# Mutating a nanobody against a DipZ domain

The target is the DipZ thioredoxin-like C-terminal domain-containing protein from Streptomyces.

Target sequence: MDDLTADRTPEAYLSNLRIRGCVGTPLVDDKPTAYSFPQGSLPLDKLSLDGTWTAGYEHFVAGPDARLAFAYRAKNANLVLAGTGKVTVFVNGETTRTIDVSGSPTLYRLTDDRSARNAHLELRLDEGLQAYAFTFG

Starting nanobody, numbered sequentially along the chain: QVQLQESGGGLVQPGGSLRLSCAASGFTVYDSFMSWVRQAPGEGREWVSSILPGGDIQYYADSVKGRFTIARDNVKNTLYLLMDSLKSDDTAVYYCARQNADETWSMSWGQGTQVTVSS

Here is the predicted structure of the unmutated complex.
């Protein structure tokens, strides 16, 4: 099936005003806050936070033990990140890669499959990293 | 062949305005993660602004927020930086950069255009 846009997860903006589909602990604007993943499986096209995050207007800033989960459908998942640190990527519970982030906002490929599929993404982000937006292809 | 050509730089007084252009070929600006980056003499490169592929979402460095606007013209395949309320600190060479969502490892850069804000 060559339909790259059928049922594909839409872009997701990590913004305290523009975010849609964030579940779990309600967002607290502009303050370091401890979040917890919800119980059970994450619904498709939804994301959740765990650990400490500061939810800003244009990006979320990772604090101590920051994790993010996202249930998506796509061929690839990408995230705009800035700062200096590492992101460890888990797909369906397995570590698949570690990404070195440095500098200004840059798009990083988190996953790249041969064809679109449903996947559970979990990211562990070093403290201080700034996460802006997910894109899916 | 990916090519980026910046233009629109020049000498301007503090408080003035300029519009920078980045004419692109070999790819579609609409489908690309595009950025403006500047470099003052003797300084490292400083990220200025970015625009997401396909989206209406733009990001700005704190130093330019409220004064600069990134925009694009999909018919002309051109990226713009509209600069208002210019300050001497904005003096730099401004570069247009492209990052493909499918190739997170590569960047294409233009040759740059000089902006000088003379007090």
């Amino acid at each position: 099936m060559d339909d790259l846009t059928a049922d594909r997860t839409p872009e997701a903006y990590l913004s305290n005003l523009r975010i849609r589909g964030c579940v779990g602990t309600p967002l607290v604007d502009d303050k370091p806050t401890a979040y917890s993943f919800p119980q059970g499986s994450l619904p498709l096209d939804k994301l959740s936070l765990d650990g400490t995050w500061t939810a800003g207007y244009e990006h979320f800033v990772a604090g101590p033990d920051a994790r993010l989960a996202f249930a998506y459908r796509a061929k690839n998942a990408n995230l705009v990140l800035a700062g200096t640190g590492k992101v460890t990527v888990f797909v369906n519970g397995e570590t698949t890669r570690t990404i070195d982030v440095s500098g200004s906002p840059t798009l990083y490929r988190l996953t790249d499959d041969r064809s679109a599929r449903n996947a559970h993404l979990e990211l562990r982000l070093d403290e201080g990293l700034q996460a802006y937006a997910f894109t899916f292809g | 062949q990916v090519q980026l050509q910046e233009s629109g730089g020049g000498l301007v007084q503090p408080g003035g305005s300029l519009r920078l252009s980045c004419a692109a070929s070999g790819f579609t600006v609409y489908d690309s993660f595009m950025s403006w980056v500047r470099q003052a003499p003797g300084e490292g490169r400083e990220w200025v602004s970015s625009i997401l592929p396909g989206g209406d979402i733009q990001y700005y460095a704190d130093s330019v927020k409220g004064r600069f606007t990134i925009a694009r013209d999909n018919v002309k395949n051109t990226l713009y930086l509209l600069m208002d309320s210019l300050k001497s600190d904005d003096t730099a060479v401004y570069y247009c950069a492209r990052q493909n969502a499918d190739e997170t490892w590569s960047m294409s850069w233009g040759q740059g255009t000089q902006v000088t804000v003379s007090s």

Every structure and outcome here is computed, and none comes from measurement.

## Mutant 1: Q99->M

Is Q99->M, in the binder's CDR3, likely to improve, impair or maintain the starting design's binding?

Prediction: It likely impairs binding. Binder Q99 rests against target L107 and hydrogen-bonds to its backbone, whereas the mutant cannot be placed reliably on the target. Methionine has a similar length but lacks the amide, which suggests that the hydrogen bond matters. Q99 stays.

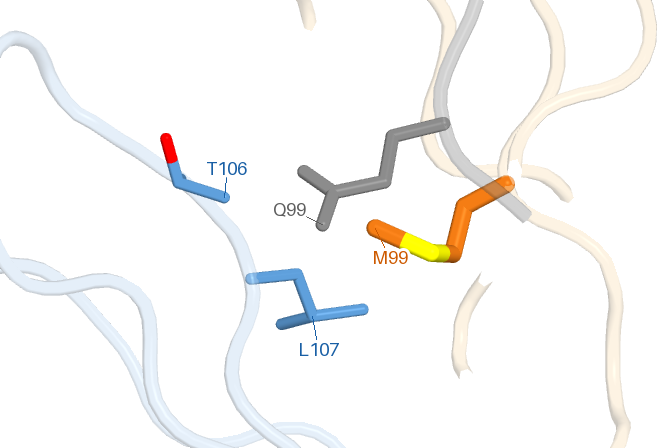
Q99->M near target T106 and L107, with the old side chain in gray, the new one in orange and target residues in blue. The close-ups each come from a single predicted structure, whose polar contacts are dashed; the discussion ignores those that don't recur across predictions.

## Mutant 2: I57->R

With I57->R in CDR2, is the binder expected to gain or lose affinity compared with the best design so far?

Prediction: It is expected to lose affinity. Binder I57 lies against target Y13 and R18, and with arginine no dependable bound structure emerges. Replacing a compact hydrophobic group with a positive charge beside target R18 may cause repulsion. I57 is retained.

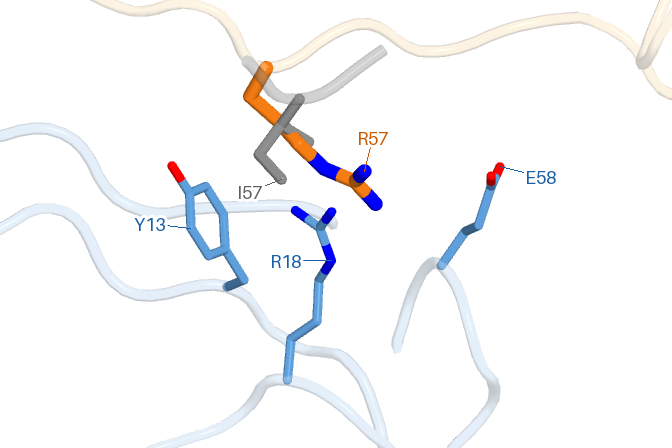
I57->R with target Y13, R18 and E58.

## Mutant 3: G55->N

In which direction does G55->N, in the binder's CDR2, push predicted binding?

Prediction: Nowhere; it stays about level. Binder G55 only grazes target E11, so there may be little to lose. The mutant's placement is too uncertain to show what asparagine does, and the starting design remains the best so far.

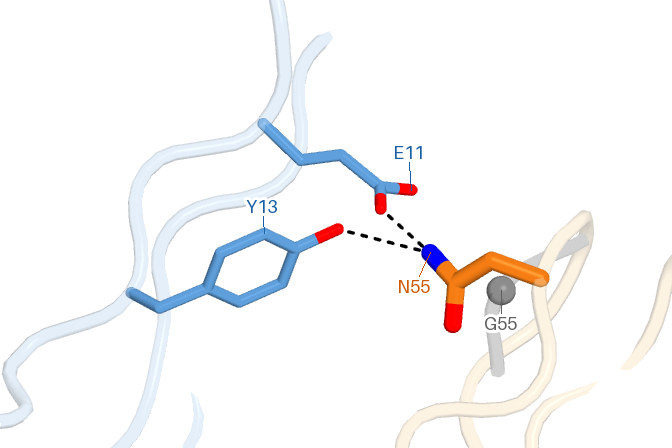
G55->N beside target E11 and Y13.

## Mutant 4: Q99->F

Does Q99->F, in the binder's CDR3, leave modelled binding intact?

Prediction: No, it impairs it. Phenylalanine's side chain cannot reproduce glutamine's hydrogen bond to the backbone of target L107, and its rigid ring may fit poorly against that strand. This is an inference, since the mutant has no trustworthy bound arrangement. The mutation is dropped.

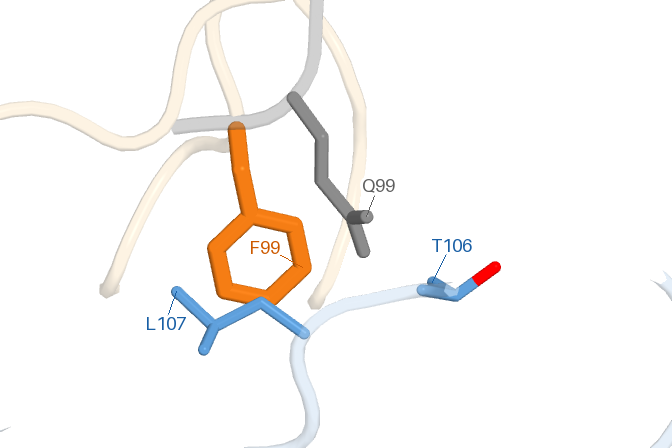
Q99->F with target T106 and L107.

## Mutant 5: Q99->Y

What, if anything, would you expect Q99->Y in the binder's CDR3 to do to binding strength?

Prediction: Probably weaken it. Tyrosine can form hydrogen bonds, but its hydroxyl sits at the far end of a ring, perhaps poorly placed for the target L107 backbone that glutamine reaches. Its own contacts cannot be assigned with confidence. Q99 stays.

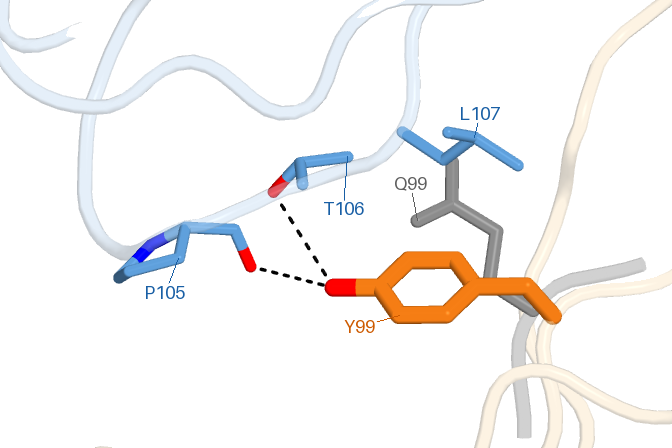
Q99->Y near target P105, T106 and L107.

## Mutant 6: L52->Y

With L52->Y in CDR2, is the binder predicted to hold the target more tightly than the best design so far does?

Prediction: No, less tightly. Binder L52 leans on target Y13, while the tyrosine mutant finds no convincing position. Two aromatic rings can stack, but here the larger, stiffer side chain may lack room. L52 is kept.

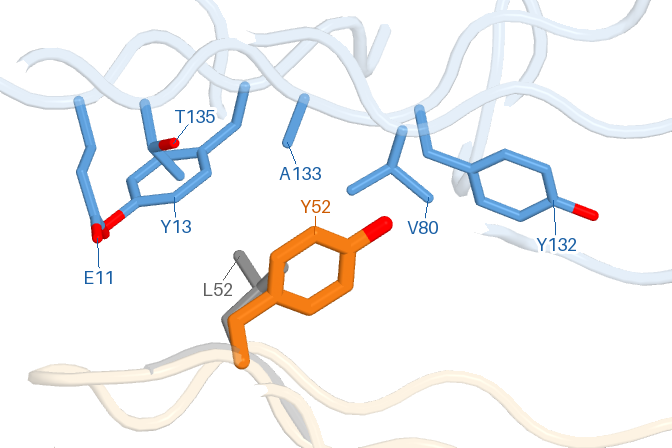
L52->Y laid onto the earlier design's pose, among target E11, Y13, V80, Y132, A133 and T135.

## Mutant 7: Q99->L

Would you estimate that Q99->L, in the binder's CDR3, improves, impairs or maintains binding?

Prediction: It likely impairs binding. Glutamine's contact with target L107 gives way to an uncertain complex. Like methionine, phenylalanine and tyrosine, leucine offers hydrophobic surface without an amide, so the shared problem is plausibly the loss of the backbone hydrogen bond. The starting design is still the best so far.

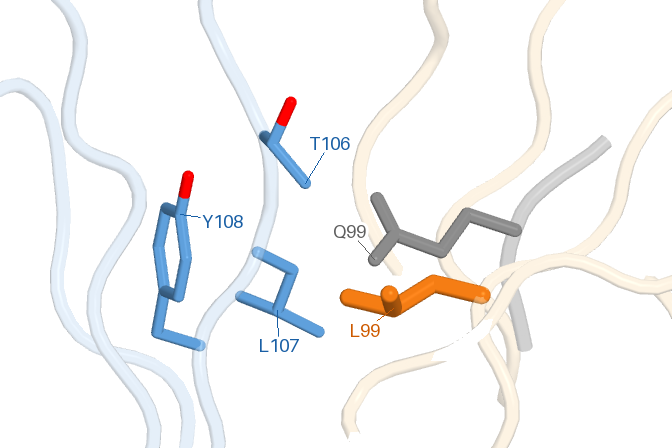
Q99->L with target T106, L107 and Y108.

## Mutant 8: W105->P

Does the binder gain or lose predicted affinity with W105->P in CDR3, compared with the best design so far?

Prediction: It gains a great deal. Binder W105 makes no lasting contact despite its size, whereas proline settles against target T106 and Y108. Proline rings often pair well with aromatic side chains, and the restricted backbone may also hold CDR3 in a suitable shape. W105->P is carried forward.

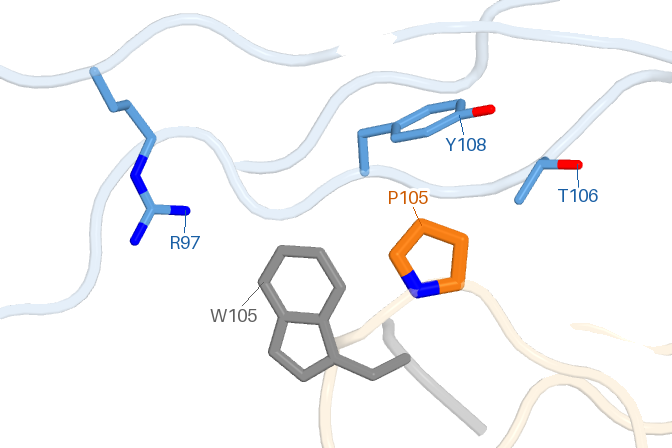
W105->P near target R97, T106 and Y108.

## Mutant 9: G55->S

Which way does G55->S, in the binder's CDR2, move computed binding?

Prediction: Upward. In the design carrying W105->P, binder G55 has no consistent contact, while serine hydrogen-bonds to target E11. A hydroxyl is a good partner for a carboxylate, which may explain the gain. Asparagine could also donate such a bond, but its neutral result came in a different design, without the proline. G55->S joins W105->P.

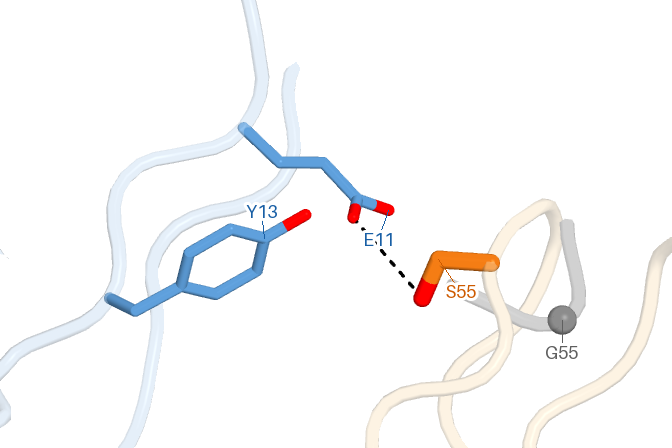
G55->S beside target E11 and Y13.

## Mutant 10: M107->W

Is binding expected to remain intact after M107->W in the binder's CDR3?

Prediction: Yes, and to improve. Binder M107 does not engage the target steadily, but tryptophan lies against target T106, which binder F33 and P105 also touch. The broad indole ring probably covers more of this patch than flexible methionine can. M107->W is carried forward with W105->P + G55->S.

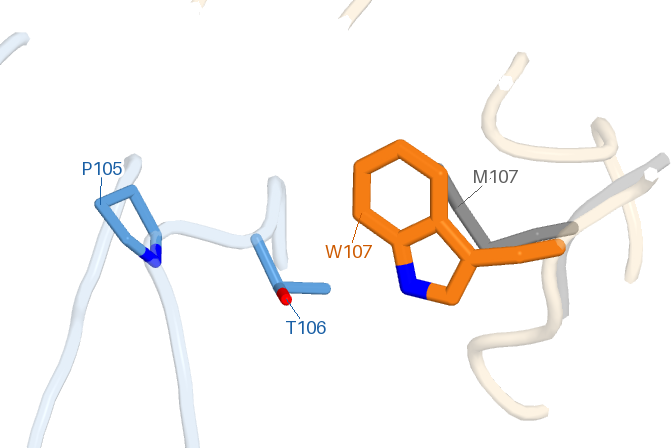
M107->W with target P105 and T106.

## Mutant 11: L52->T

What effect on binding strength, if any, would you expect from L52->T in the binder's CDR2?

Prediction: Probably a large weakening. In the best design so far, binder L52 contacts target Y13, A133 and T135; threonine merely brushes target V80. Elsewhere, binder I57 loses target R18, and the backbone of binder Y60 loses its hydrogen bond to target E58. A new contact between binder F33 and target L107 does not compensate. Threonine seems too short and polar to fill this space, so L52 stays.

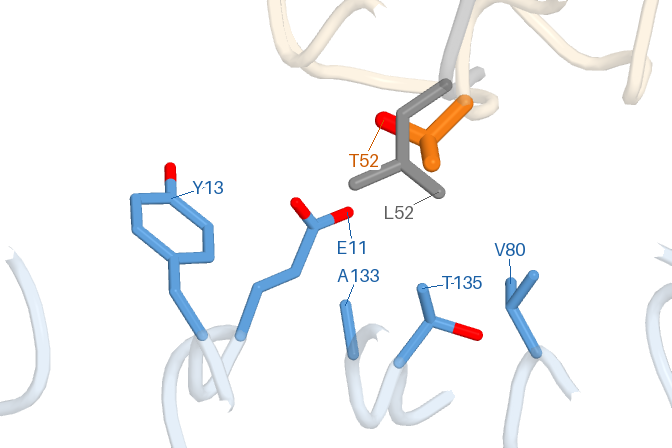
L52->T among target E11, Y13, V80, A133 and T135.

## Mutant 12: S55->N

Does S55->N, in the binder's CDR2, give tighter modelled binding than the best design so far?

Prediction: No, about as tight. In the design that now includes M107->W, binder S55 only skims target E11 and Y13, whereas asparagine hydrogen-bonds to both. The added bonds bring no clear benefit, perhaps because polar groups must give up bonds to water to form them. S55 is retained.

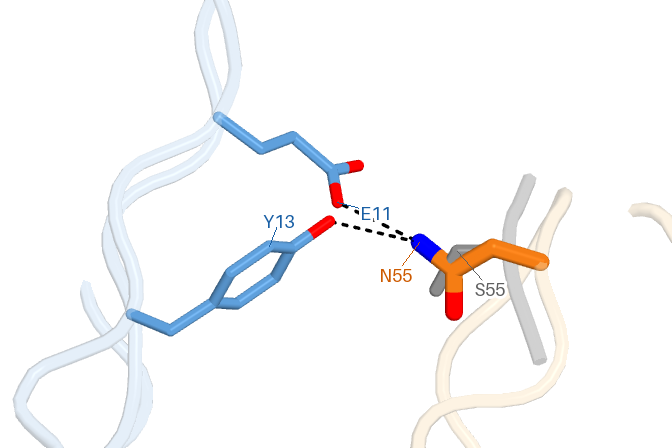
S55->N beside target E11 and Y13.

## Mutant 13: I57->N

Is I57->N, in the binder's CDR2, predicted to improve, impair or maintain binding?

Prediction: It likely impairs binding. Isoleucine rests against target Y13 and R18. Asparagine keeps the first contact and hydrogen-bonds to R18, but binder L52 loses touch with target Y13. Together with I57->R, this suggests that a nonpolar surface serves the position better than a polar group does. I57 stays.

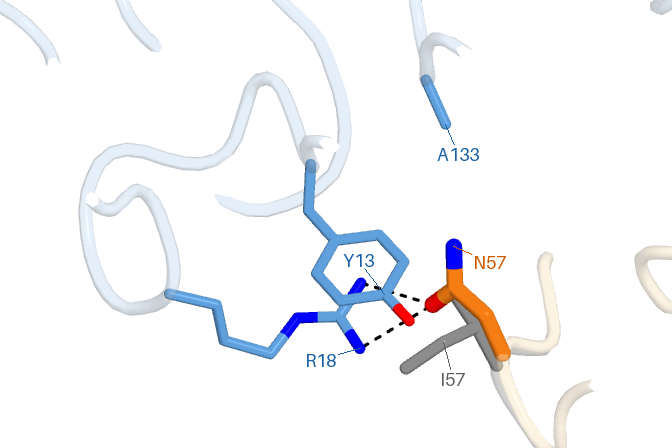
I57->N with target Y13, R18 and A133.

## Mutant 14: Q58->H

Relative to the best design so far, does Q58->H in the binder's CDR2 bring a gain or a loss of computed affinity?

Prediction: A large loss. Binder Q58 has only a glancing contact with target E58, and histidine has no stable one, a difference too small to explain the result. However, binder L52 also loses target Y13, and binder I57 loses target R18. Glutamine may therefore help to position its CDR2 neighbours. Q58 is kept.

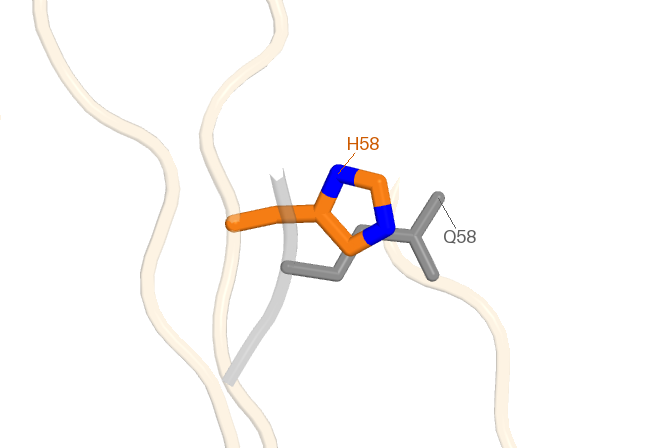
Q58->H, with no target residue close enough to be drawn.

## Mutant 15: L52->M

In which direction does L52->M, in the binder's CDR2, shift predicted binding?

Prediction: Neither way; it stays roughly put. Leucine contacts target Y13, A133 and T135, while methionine keeps A133 and trades the others for target V80. Given the results for tyrosine and threonine, a medium-sized hydrophobic side chain seems to matter more than its exact partners. With no clear gain, L52 stays.

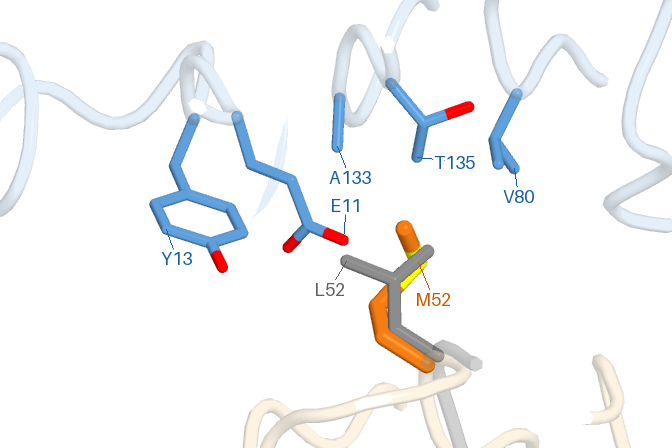
L52->M among target E11, Y13, V80, A133 and T135.

## The final design: G55->S + W105->P + M107->W

The best design overall carries these three mutations. It is predicted to bind far better than the starting design, and its interface is modelled with confidence.

Final sequence: QVQLQESGGGLVQPGGSLRLSCAASGFTVYDSFMSWVRQAPGEGREWVSSILPGSDIQYYADSVKGRFTIARDNVKNTLYLLMDSLKSDDTAVYYCARQNADETPSWSWGQGTQVTVSS

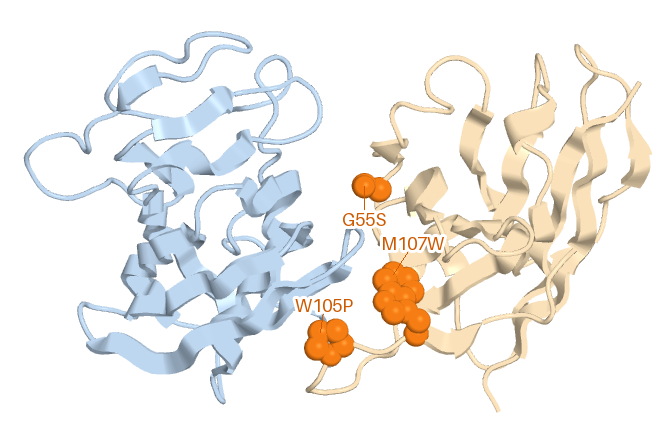
The whole final complex, with the target in pale blue, the binder in pale orange and the side chains that differ from the start as orange spheres.

## What this target wants from a binder

In CDR3, the predictions favor side chains that fit the target strand from T106 to Y108. These are glutamine at binder position 99 to bond with the target L107 backbone, proline at 105 against target T106 and Y108, and tryptophan at 107 over target T106.

In CDR2, they favor leucine or methionine at binder position 52 near target A133, a small polar residue such as serine or asparagine at 55 near target E11, and hydrophobic isoleucine at 57 against target Y13 and R18. Binder Q58 appears worth keeping despite its faint direct contact.

The rest of the modelled interface comes from binder F33 against target V80, P105 and T106; binder W47 against target S104 and P105; and binder Y59 against target E58 and Y132. Target E58 also forms a hydrogen bond with the backbone of binder Y60 and a salt bridge with binder K65. No mutant alters these positions, so their preferences are untested.

The predictions argue against hydrophobic or aromatic replacements for binder Q99, a bulky ring or short polar side chain at 52, arginine or asparagine at 57, and histidine at 58.